Interviewer: The target is AsbD, a petrobactin biosynthesis protein from Bacillales, with this sequence: MTRQQLIKSIYDIMENSLELQTLSSFNEDARLNEDLYMDSIMVLQLILHIELDLGISIPDEVLVPRDFKTVGTLASFLEKQQKVV

The starting binder is a nanobody, numbered sequentially along its chain: QVQLQESGGGLVQAGGSLRLSCAASGNTSSIVLMGWYRQAPGKEREFVAGIFRERPMYADSVKGRFTISRDNAKNTVYLQMNSLKPEDTAVYYCAALLSRTARFYWGQGTQVTVSS

Computed backbone of the complex, before any changes:
């Protein structure tokens, strides 16, 4: 998937599976915690949905929120992980 | 697939304590988080406390007052709620997050009412 397709998929998961109410603030620079008000549990759920819906494998040890500060940071990480599948 | 059985709710005076229990049964092998959410009337459901693998996690509003623990042999989590306040009044839902489905499974909820 392209970077833009990954960002769209992240948005769709946040909207439909997590039912976030903060998506008016969504963009690549949006910080997951500070701008979208995602706590650590919601980030874990987002990552699990990414694995399930997109088939991208993410090691459980890497589910640390500081590696995914923004939407863009998460998208870059997923681009890298697609080559490991 | 996963069944969650809650117990321990009730009515208590402000400053009092309650202990909630939640037992998971069924296909529990992929549970990566067990914990508690709550929903007060007219408010959205909010995270209270949970254990992700071996790491306890708490909402800021309950830190220092609530303690989460787990009995691994029984797939059961306990929420010790001390120094209860009227604003803690809510339906408390046990929640389990499964890595295989990326879904929360929910209990039916147990009412906690804190009177002043």
């Amino acid at each position: 998937m392209t970077r833009q397709q990954l960002i769209k998929s992240i948005y769709d998961i946040m909207e439909n599976s997590l039912e976030l109410q903060t998506l008016s603030s969504f963009n690549e620079d949006a910080r997951l915690n500070e701008d979208l008000y995602m706590d650590s549990i919601m980030v874990l759920q987002l990552i699990l949905h990414i694995e399930l819906d997109l088939g991208i494998s993410i090691p459980d040890e890497v589910l640390v929120p500081r590696d995914f500060k923004t939407v863009g940071t998460l998208a870059s990480f997923l681009e890298k992980q697609q080559k490991v599948v | 697939q996963v069944q969650l059985q809650e117990s321990g709710g009730g009515l208590v005076q402000a400053g009092g304590s309650l202990r909630l229990s939640c037992a998971a049964s069924g296909n529990t092998s992929s549970i990566v988080l067990m914990g508690w959410y709550r929903q007060a009337p007219g408010k959205e459901r909010e995270f209270v406390a949970g254990i992700f693998r071996e790491r306890p996690m708490y909402a800021d509003s309950v830190k220092g007052r609530f303690t989460i623990s787990r009995d691994n042999a029984k797939n059961t989590v306990y929420l010790q709620m001390n120094s209860l306040k009227p604003e803690d009044t809510a339906v408390y839902y046990c929640a389990a997050l499964l890595s295989r489905t990326a879904r929360f499974y929910w209990g039916q909820g147990t009412q906690v009412t804190v009177s002043s």

How does it sit on the target?

Designer: The predictions give it no settled position. All the structures and outcomes here are computed, and none has been checked by experiment.

Interviewer: The first candidate has leucine in place of both Thr101 and Phe104, in the binder's CDR3. What happens?

Designer: It ranks about the same. Neither version has a reliable pose, so there are no contacts to interpret. The starting design remains the incumbent, the best so far.

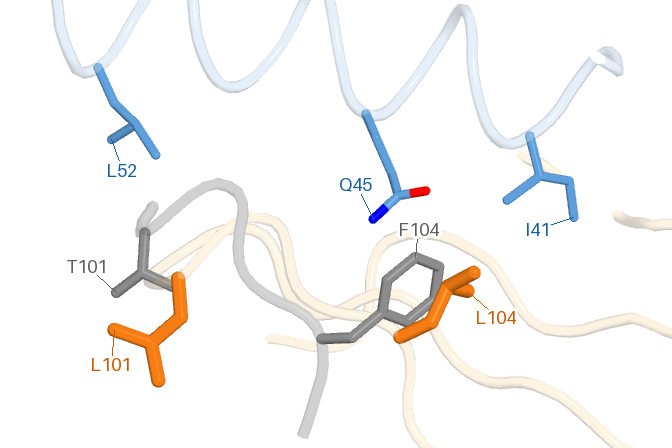
Leucine in place of Thr101 and Phe104 near target Ile41, Gln45 and Leu52, with old side chains gray, new ones orange and target residues blue. Dashes in these pictures mark polar contacts in a single prediction; some don't hold up in repeat predictions, and the text doesn't count them.

Interviewer: What about glutamate in place of Arg55 and isoleucine in place of Met57, in CDR2?

Designer: That ranks better and becomes the incumbent. A defined pose emerges, with Ile57 against the target's Pro65, a natural nonpolar pairing. Glu55 has no consistent partner. The substitutions arrive together, so neither can take the credit alone.

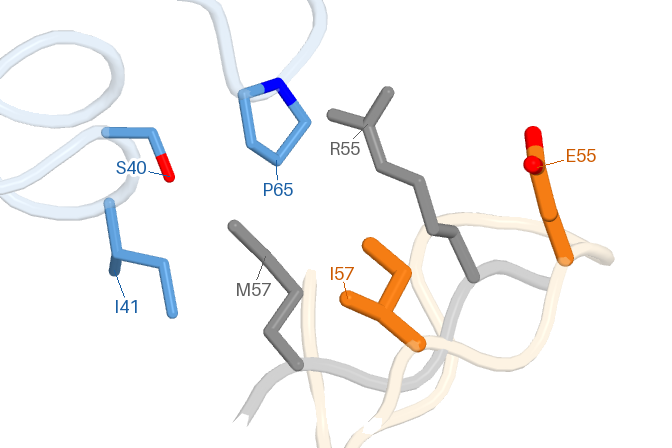
Isoleucine in place of Met57 and glutamate in place of Arg55, with target Ser40, Ile41 and Pro65.

Interviewer: Histidine in place of Arg53 in CDR2, with phenylalanine in place of Ser99 in CDR3?

Designer: The candidate ranks far worse. In the incumbent, Arg53 lies against target Asp60 and hydrogen-bonds to the backbone of Asp60 and Leu63, while Ser99 only grazes target Leu48. Now the pose is uncertain. Histidine may lack the reach for those bonds, or phenylalanine may fit poorly.

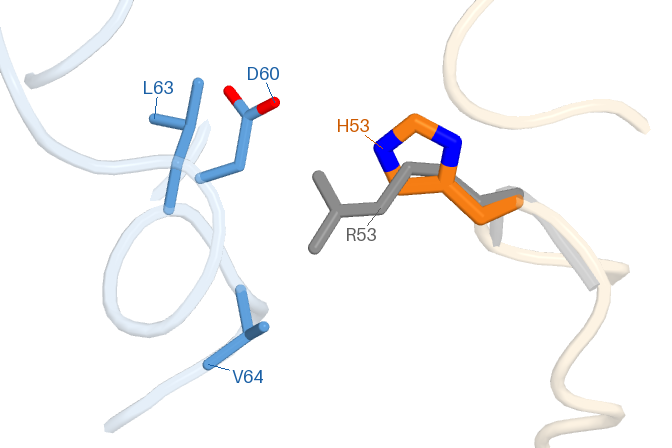
Histidine in place of Arg53, laid onto the earlier design's pose, with target Asp60, Leu63 and Val64.

Interviewer: And phenylalanine in place of Ala102, in CDR3?

Designer: Predicted affinity is far lower. Ala102 nestles against target Leu48 and His49, its backbone hydrogen-bonding to Gln45 and His49. With phenylalanine, no dependable pose remains. I infer that a large ring is hard to accommodate where the loop runs so close to the target helix.

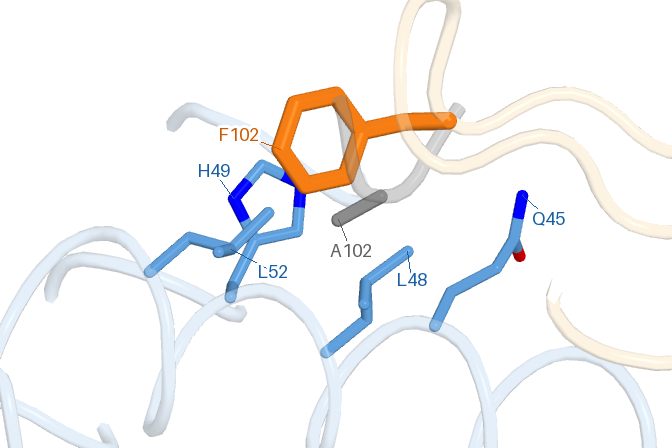
Phenylalanine in place of Ala102, with target Gln45, Leu48, His49 and Leu52.

Interviewer: How does serine in place of Leu97, also in CDR3, fare?

Designer: It ranks far worse. Leu97 covers the target's Leu44 and Leu48, and the serine version has no clear placement. A small polar side chain probably leaves that hydrophobic surface without a partner.

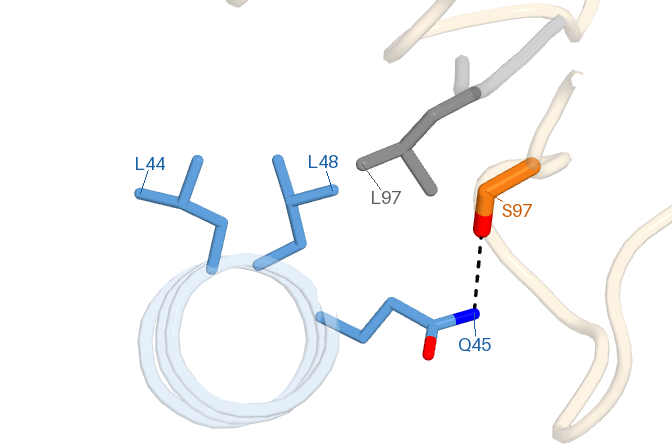
Serine in place of Leu97, with target Leu44, Gln45 and Leu48.

Interviewer: Suppose the binder has methionine in place of Phe52, isoleucine in place of Ser99 and methionine in place of Arg103.

Designer: Then it ranks worse. Phe52, in CDR2, rests on target Leu44, Leu63, Val64 and Pro65, whereas Ser99 and Arg103 only brush Leu48 and Gln45, respectively. The candidate's pose is unresolved. Losing the ring's broad contact could matter, but the three substitutions cannot be separated.

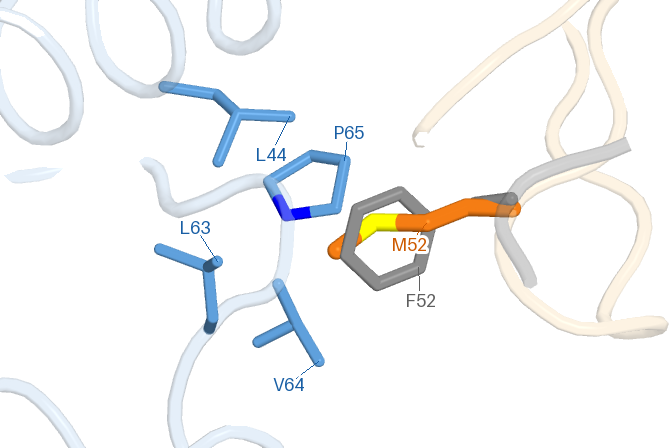
Methionine in place of Phe52, with target Leu44, Leu63, Val64 and Pro65.

Interviewer: Tryptophan in place of Arg100, together with valine in place of Ala102?

Designer: This pair ranks far worse, and the incumbent stands. Arg100 has only a glancing contact with target Leu52, while Ala102 sits close against the helix. The pose again becomes unreliable. Valine's branch next to the backbone might disturb that approach, though the bulky tryptophan could also be responsible.

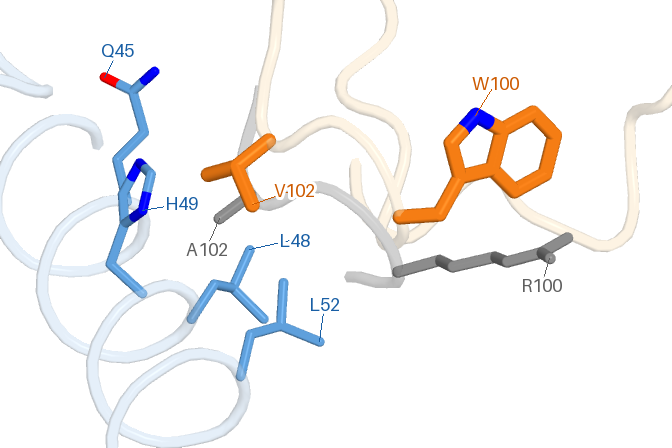
Valine in place of Ala102 and tryptophan in place of Arg100, with target Gln45, Leu48, His49 and Leu52.

Interviewer: What comes of isoleucine in place of Leu33 in CDR1, leucine in place of Ala102 and lysine in place of Arg103?

Designer: The ranking is essentially unchanged, so none is kept. Ile33 retains leucine's contact with target Ile41 and adds Leu44. Leu102 preserves alanine's contacts, and Lys103, like arginine, skims Gln45. Framework residues Tyr37 and Phe47 gain contact with target Asp39, including a hydrogen bond from the tyrosine. However, Phe52 leaves target Pro65, and Arg53 loses its bonds to the target backbone. Gains and losses seem to cancel.

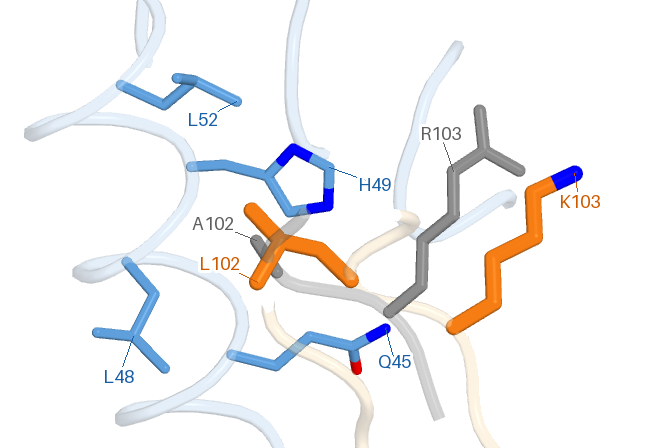
Leucine in place of Ala102 and lysine in place of Arg103, with target Gln45, Leu48, His49 and Leu52.

Interviewer: And arginine in place of Ser99?

Designer: Predicted affinity is higher, making this the incumbent. Where serine hardly reaches target Leu48, arginine lies along Leu48 and Leu63, forms salt bridges with Glu51 and Asp60, and hydrogen-bonds to the backbone of Ile58. Its hydrocarbon stem suits the leucines and its positive tip suits the acids. That apparently outweighs the loss of Arg53's packing against target Asp60.

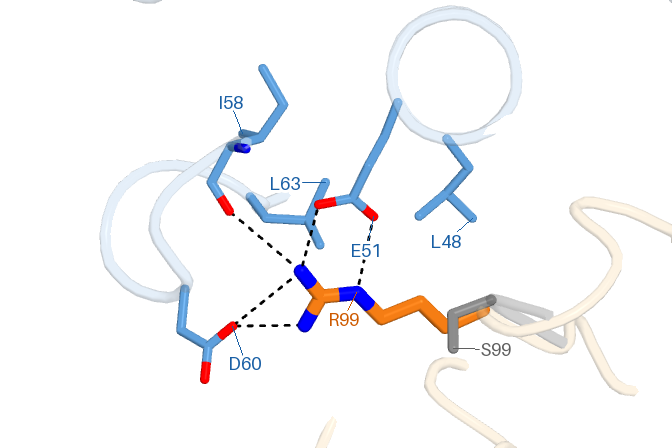
Arginine in place of Ser99, with target Leu48, Glu51, Ile58, Asp60 and Leu63.

Interviewer: What does isoleucine in place of Leu97 do?

Designer: It ranks worse. Leucine sits snugly on target Leu44, Gln45 and Leu48, but isoleucine makes only faint contact with Ile41 and Leu48. Phe52 picks up target Leu63, without making up the difference. Since these side chains are isomers, shape seems to matter here as well as hydrophobicity.

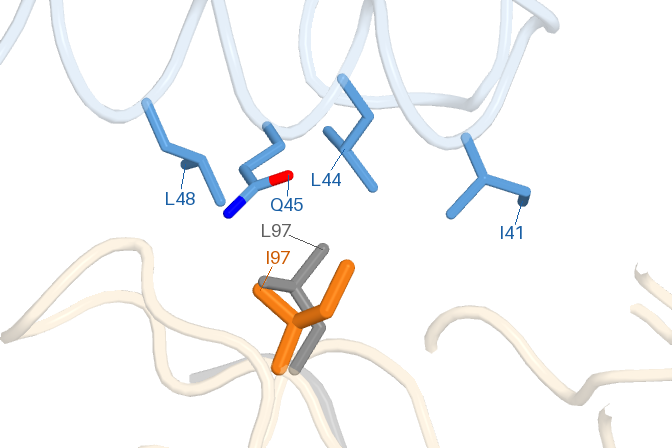
Isoleucine in place of Leu97, with target Ile41, Leu44, Gln45 and Leu48.

Interviewer: Leucine in place of Phe52?

Designer: Predicted affinity holds about level, and the incumbent keeps phenylalanine. Both side chains meet target Leu44, Val64 and Pro65, which suggests that this nonpolar patch does not require an aromatic partner.

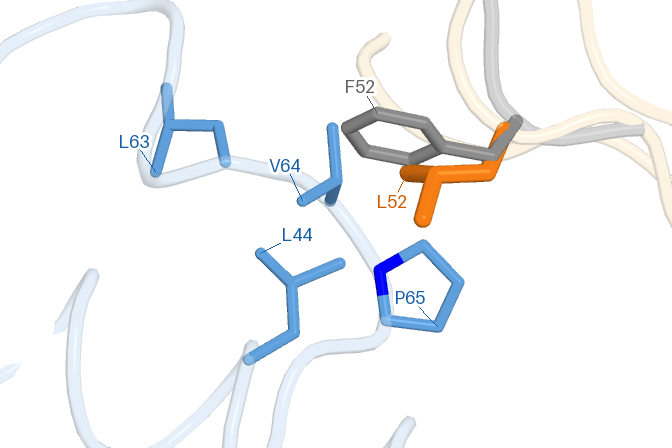
Leucine in place of Phe52, with target Leu44, Leu63, Val64 and Pro65.

Interviewer: How about leucine in place of Phe104, by itself?

Designer: That candidate ranks worse and is set aside. Phenylalanine presses against target Ile41 and Gln45, while leucine scarcely reaches them, even as Phe52 gains target Leu63. In this setting, the smaller side chain probably leaves the packing loose.

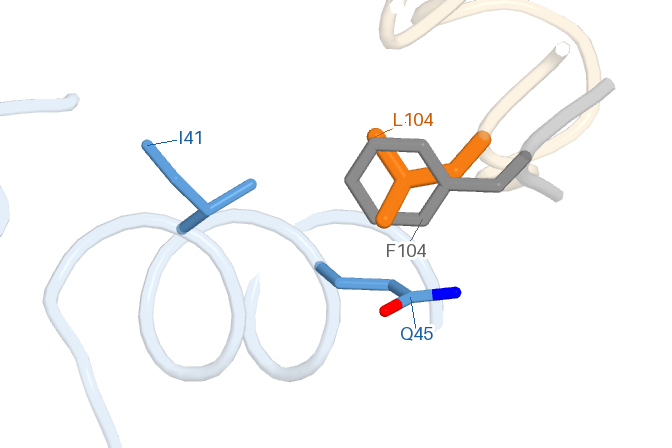
Leucine in place of Phe104, with target Ile41 and Gln45.

Interviewer: And leucine in place of Phe104 combined with isoleucine in place of Leu33?

Designer: Together they rank better, and both carry forward. Ile33 touches target Leu44 as well as Ile41, and Leu104 now matches phenylalanine's contacts with Ile41 and Gln45. The binder's Tyr37 gains packing on target Asp39 and Ile41, plus a hydrogen bond to Asp39. Only Ile33 separates this candidate from the previous one, so it makes the difference, perhaps by letting this face settle closer. That doesn't show that Leu104 itself helps.

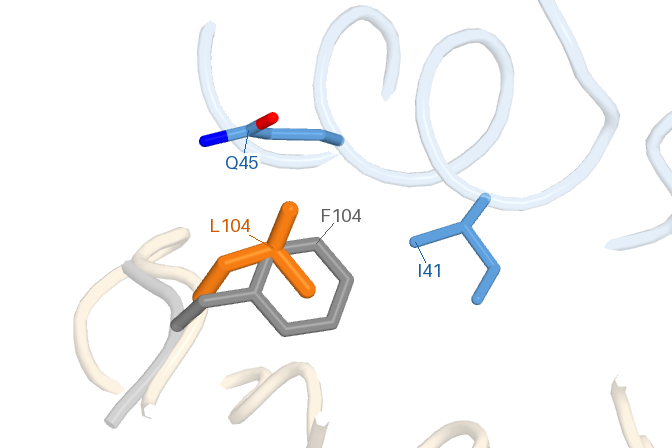
Leucine in place of Phe104, with target Ile41 and Gln45.

Interviewer: What follows from threonine in place of Ile57 and valine in place of Leu97?

Designer: Lower predicted affinity, so both are dropped. Thr57 keeps isoleucine's current contact with target Ser40 and adds a hydrogen bond to it. But Leu97 spans target Ile41, Leu44, Gln45 and Leu48, and valine retains only Gln45. Ala102 also loses its backbone bond to target His49, and Leu104 comes off Ile41. The shortened side chain at 97 is the likelier cause, though it isn't isolated.

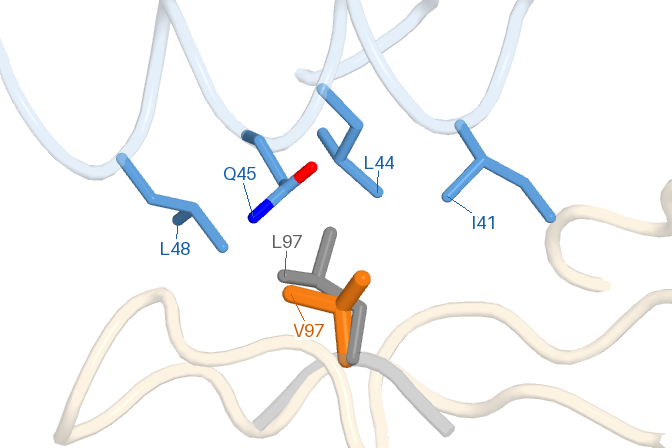
Valine in place of Leu97, with target Ile41, Leu44, Gln45 and Leu48.

Interviewer: What about leucine in place of Phe52 on the present incumbent?

Designer: Here it ranks better and is adopted. Phenylalanine contacts target Leu44, Leu63 and Val64, and leucine keeps just Leu44, but the binder's Glu55 gains a salt bridge with target Arg66. The smaller residue may let CDR2 adjust to pair those charges. The same substitution was neutral earlier, so its value depends on its surroundings.

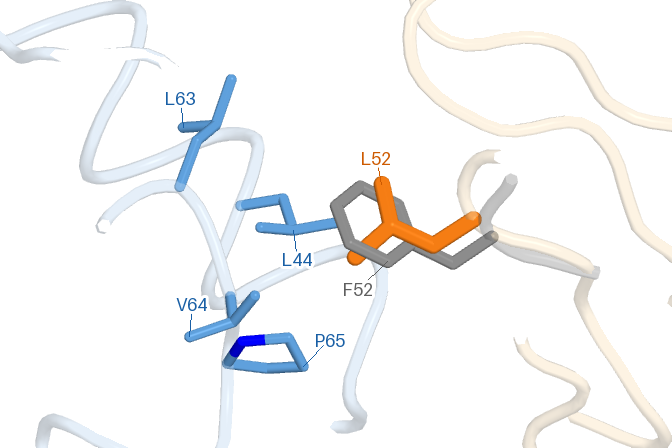
Leucine in place of Phe52, with target Leu44, Leu63, Val64 and Pro65.

Interviewer: Leucine in place of Ala102, with nothing else changed?

Designer: It ranks far worse, so alanine stays. Leucine adds target Leu52 to the contacts with Leu48 and His49, and Ile57 gains target Pro65. The backbone bond to Gln45 survives, but the one to His49 goes. Extra bulk may strain the loop's fit, although leucine was tolerated in an earlier combination, and the contacts don't fully explain so large a drop.

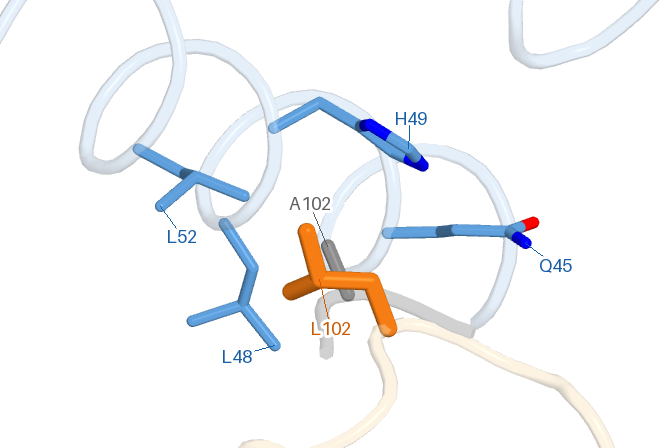
Leucine in place of Ala102, with target Gln45, Leu48, His49 and Leu52.

Interviewer: Now take leucine in place of Val32 in CDR1, serine in place of Arg100 and glutamate in place of Arg103.

Designer: Predicted affinity is higher, and all three join the incumbent. Valine reaches only target Leu63, while Leu32 also covers Leu44 and Leu48, and Arg99 picks up packing on Leu63. Ser100 grazes target Leu52 as arginine did, and Glu103 gives up a marginal contact with Gln45. Fuller hydrophobic coverage is a plausible reason, but the credit can't be assigned. Ala102 loses its bond to target His49 here too, so that bond appears dispensable.

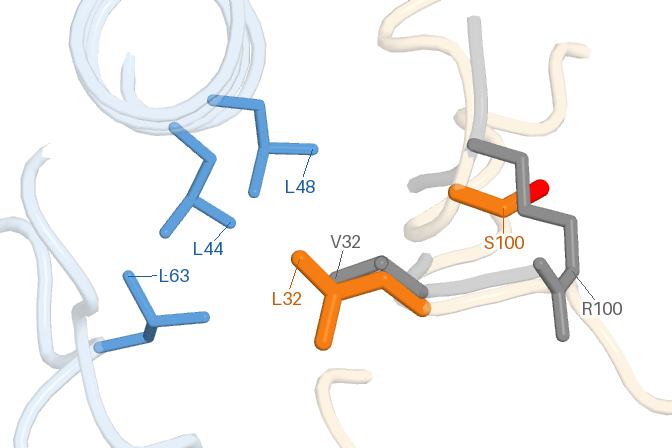
Leucine in place of Val32 and serine in place of Arg100, with target Leu44, Leu48 and Leu63.

Interviewer: Glycine in place of Leu98 in CDR3, with phenylalanine in place of Ala102?

Designer: The result ranks far worse, and neither is retained. Position 98 only skims target Leu48 either way. Phe102 keeps alanine's contacts and adds target Leu52, but the pose shifts and Arg99 loses its packing on Leu63. The ring may be displacing the loop, consistent with its earlier showing, though glycine's flexibility could contribute.

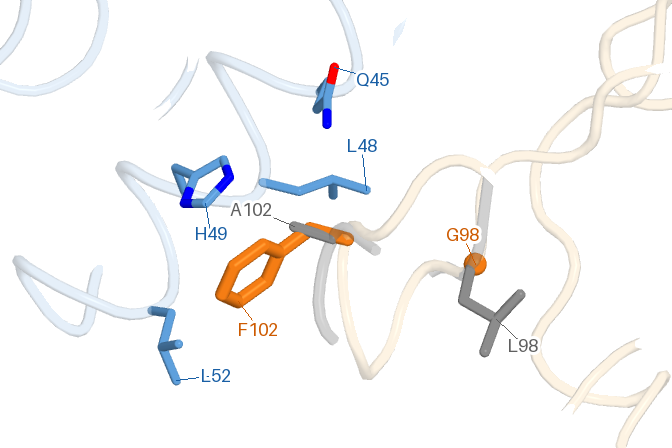
Phenylalanine in place of Ala102 and glycine in place of Leu98, with target Gln45, Leu48, His49 and Leu52.

Interviewer: Which design comes out best overall?

Designer: The one carrying Leu32, Ile33, Leu52, Glu55, Ile57, Arg99, Ser100, Glu103 and Leu104. It ranks far better than the start, and its interface is predicted with confidence. Its sequence is: QVQLQESGGGLVQAGGSLRLSCAASGNTSSILIMGWYRQAPGKEREFVAGILREEPIYADSVKGRFTISRDNAKNTVYLQMNSLKPEDTAVYYCAALLRSTAELYWGQGTQVTVSS

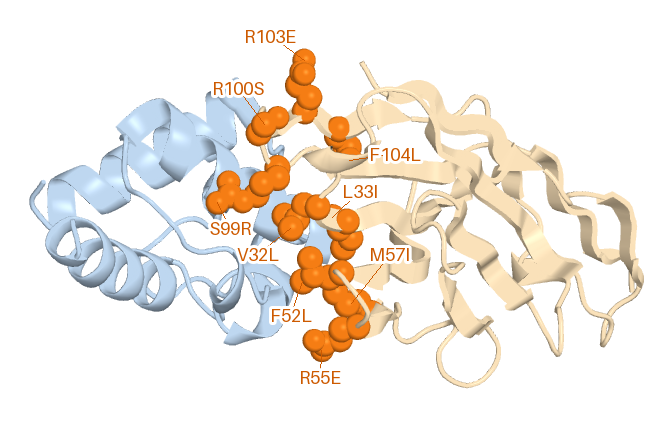
The whole final complex, with the target pale blue, the binder pale orange and side chains that differ from the start as orange spheres.

Interviewer: So what does this target want from a binder?

Designer: The predictions favor well-fitted aliphatic side chains over the target's Ile41, Leu44, Leu48 and Leu63. The binder's Leu97 is central, supported by Leu32, Ile33, Leu52 and Leu104. Framework Tyr37 and Phe47 cover target Asp39 and Ile41, with the tyrosine hydrogen-bonding to Asp39, and Ile57 rests on target Ser40.

Around that core, they favor long, complementary charged residues: Arg99 for target Glu51 and Asp60, Glu55 for target Arg66, and Arg53 to hydrogen-bond with the backbone of target Leu63. Position 102 does best as alanine, close against target Leu48 and His49, with its backbone bonded to Gln45.

They weigh against bulk at 102, especially an aromatic ring, and against shortening Leu97, making it polar or moving its branch nearer the backbone. Leucine at 52 or 104 is favored only in the right company, so each needs judging alongside the rest of the interface.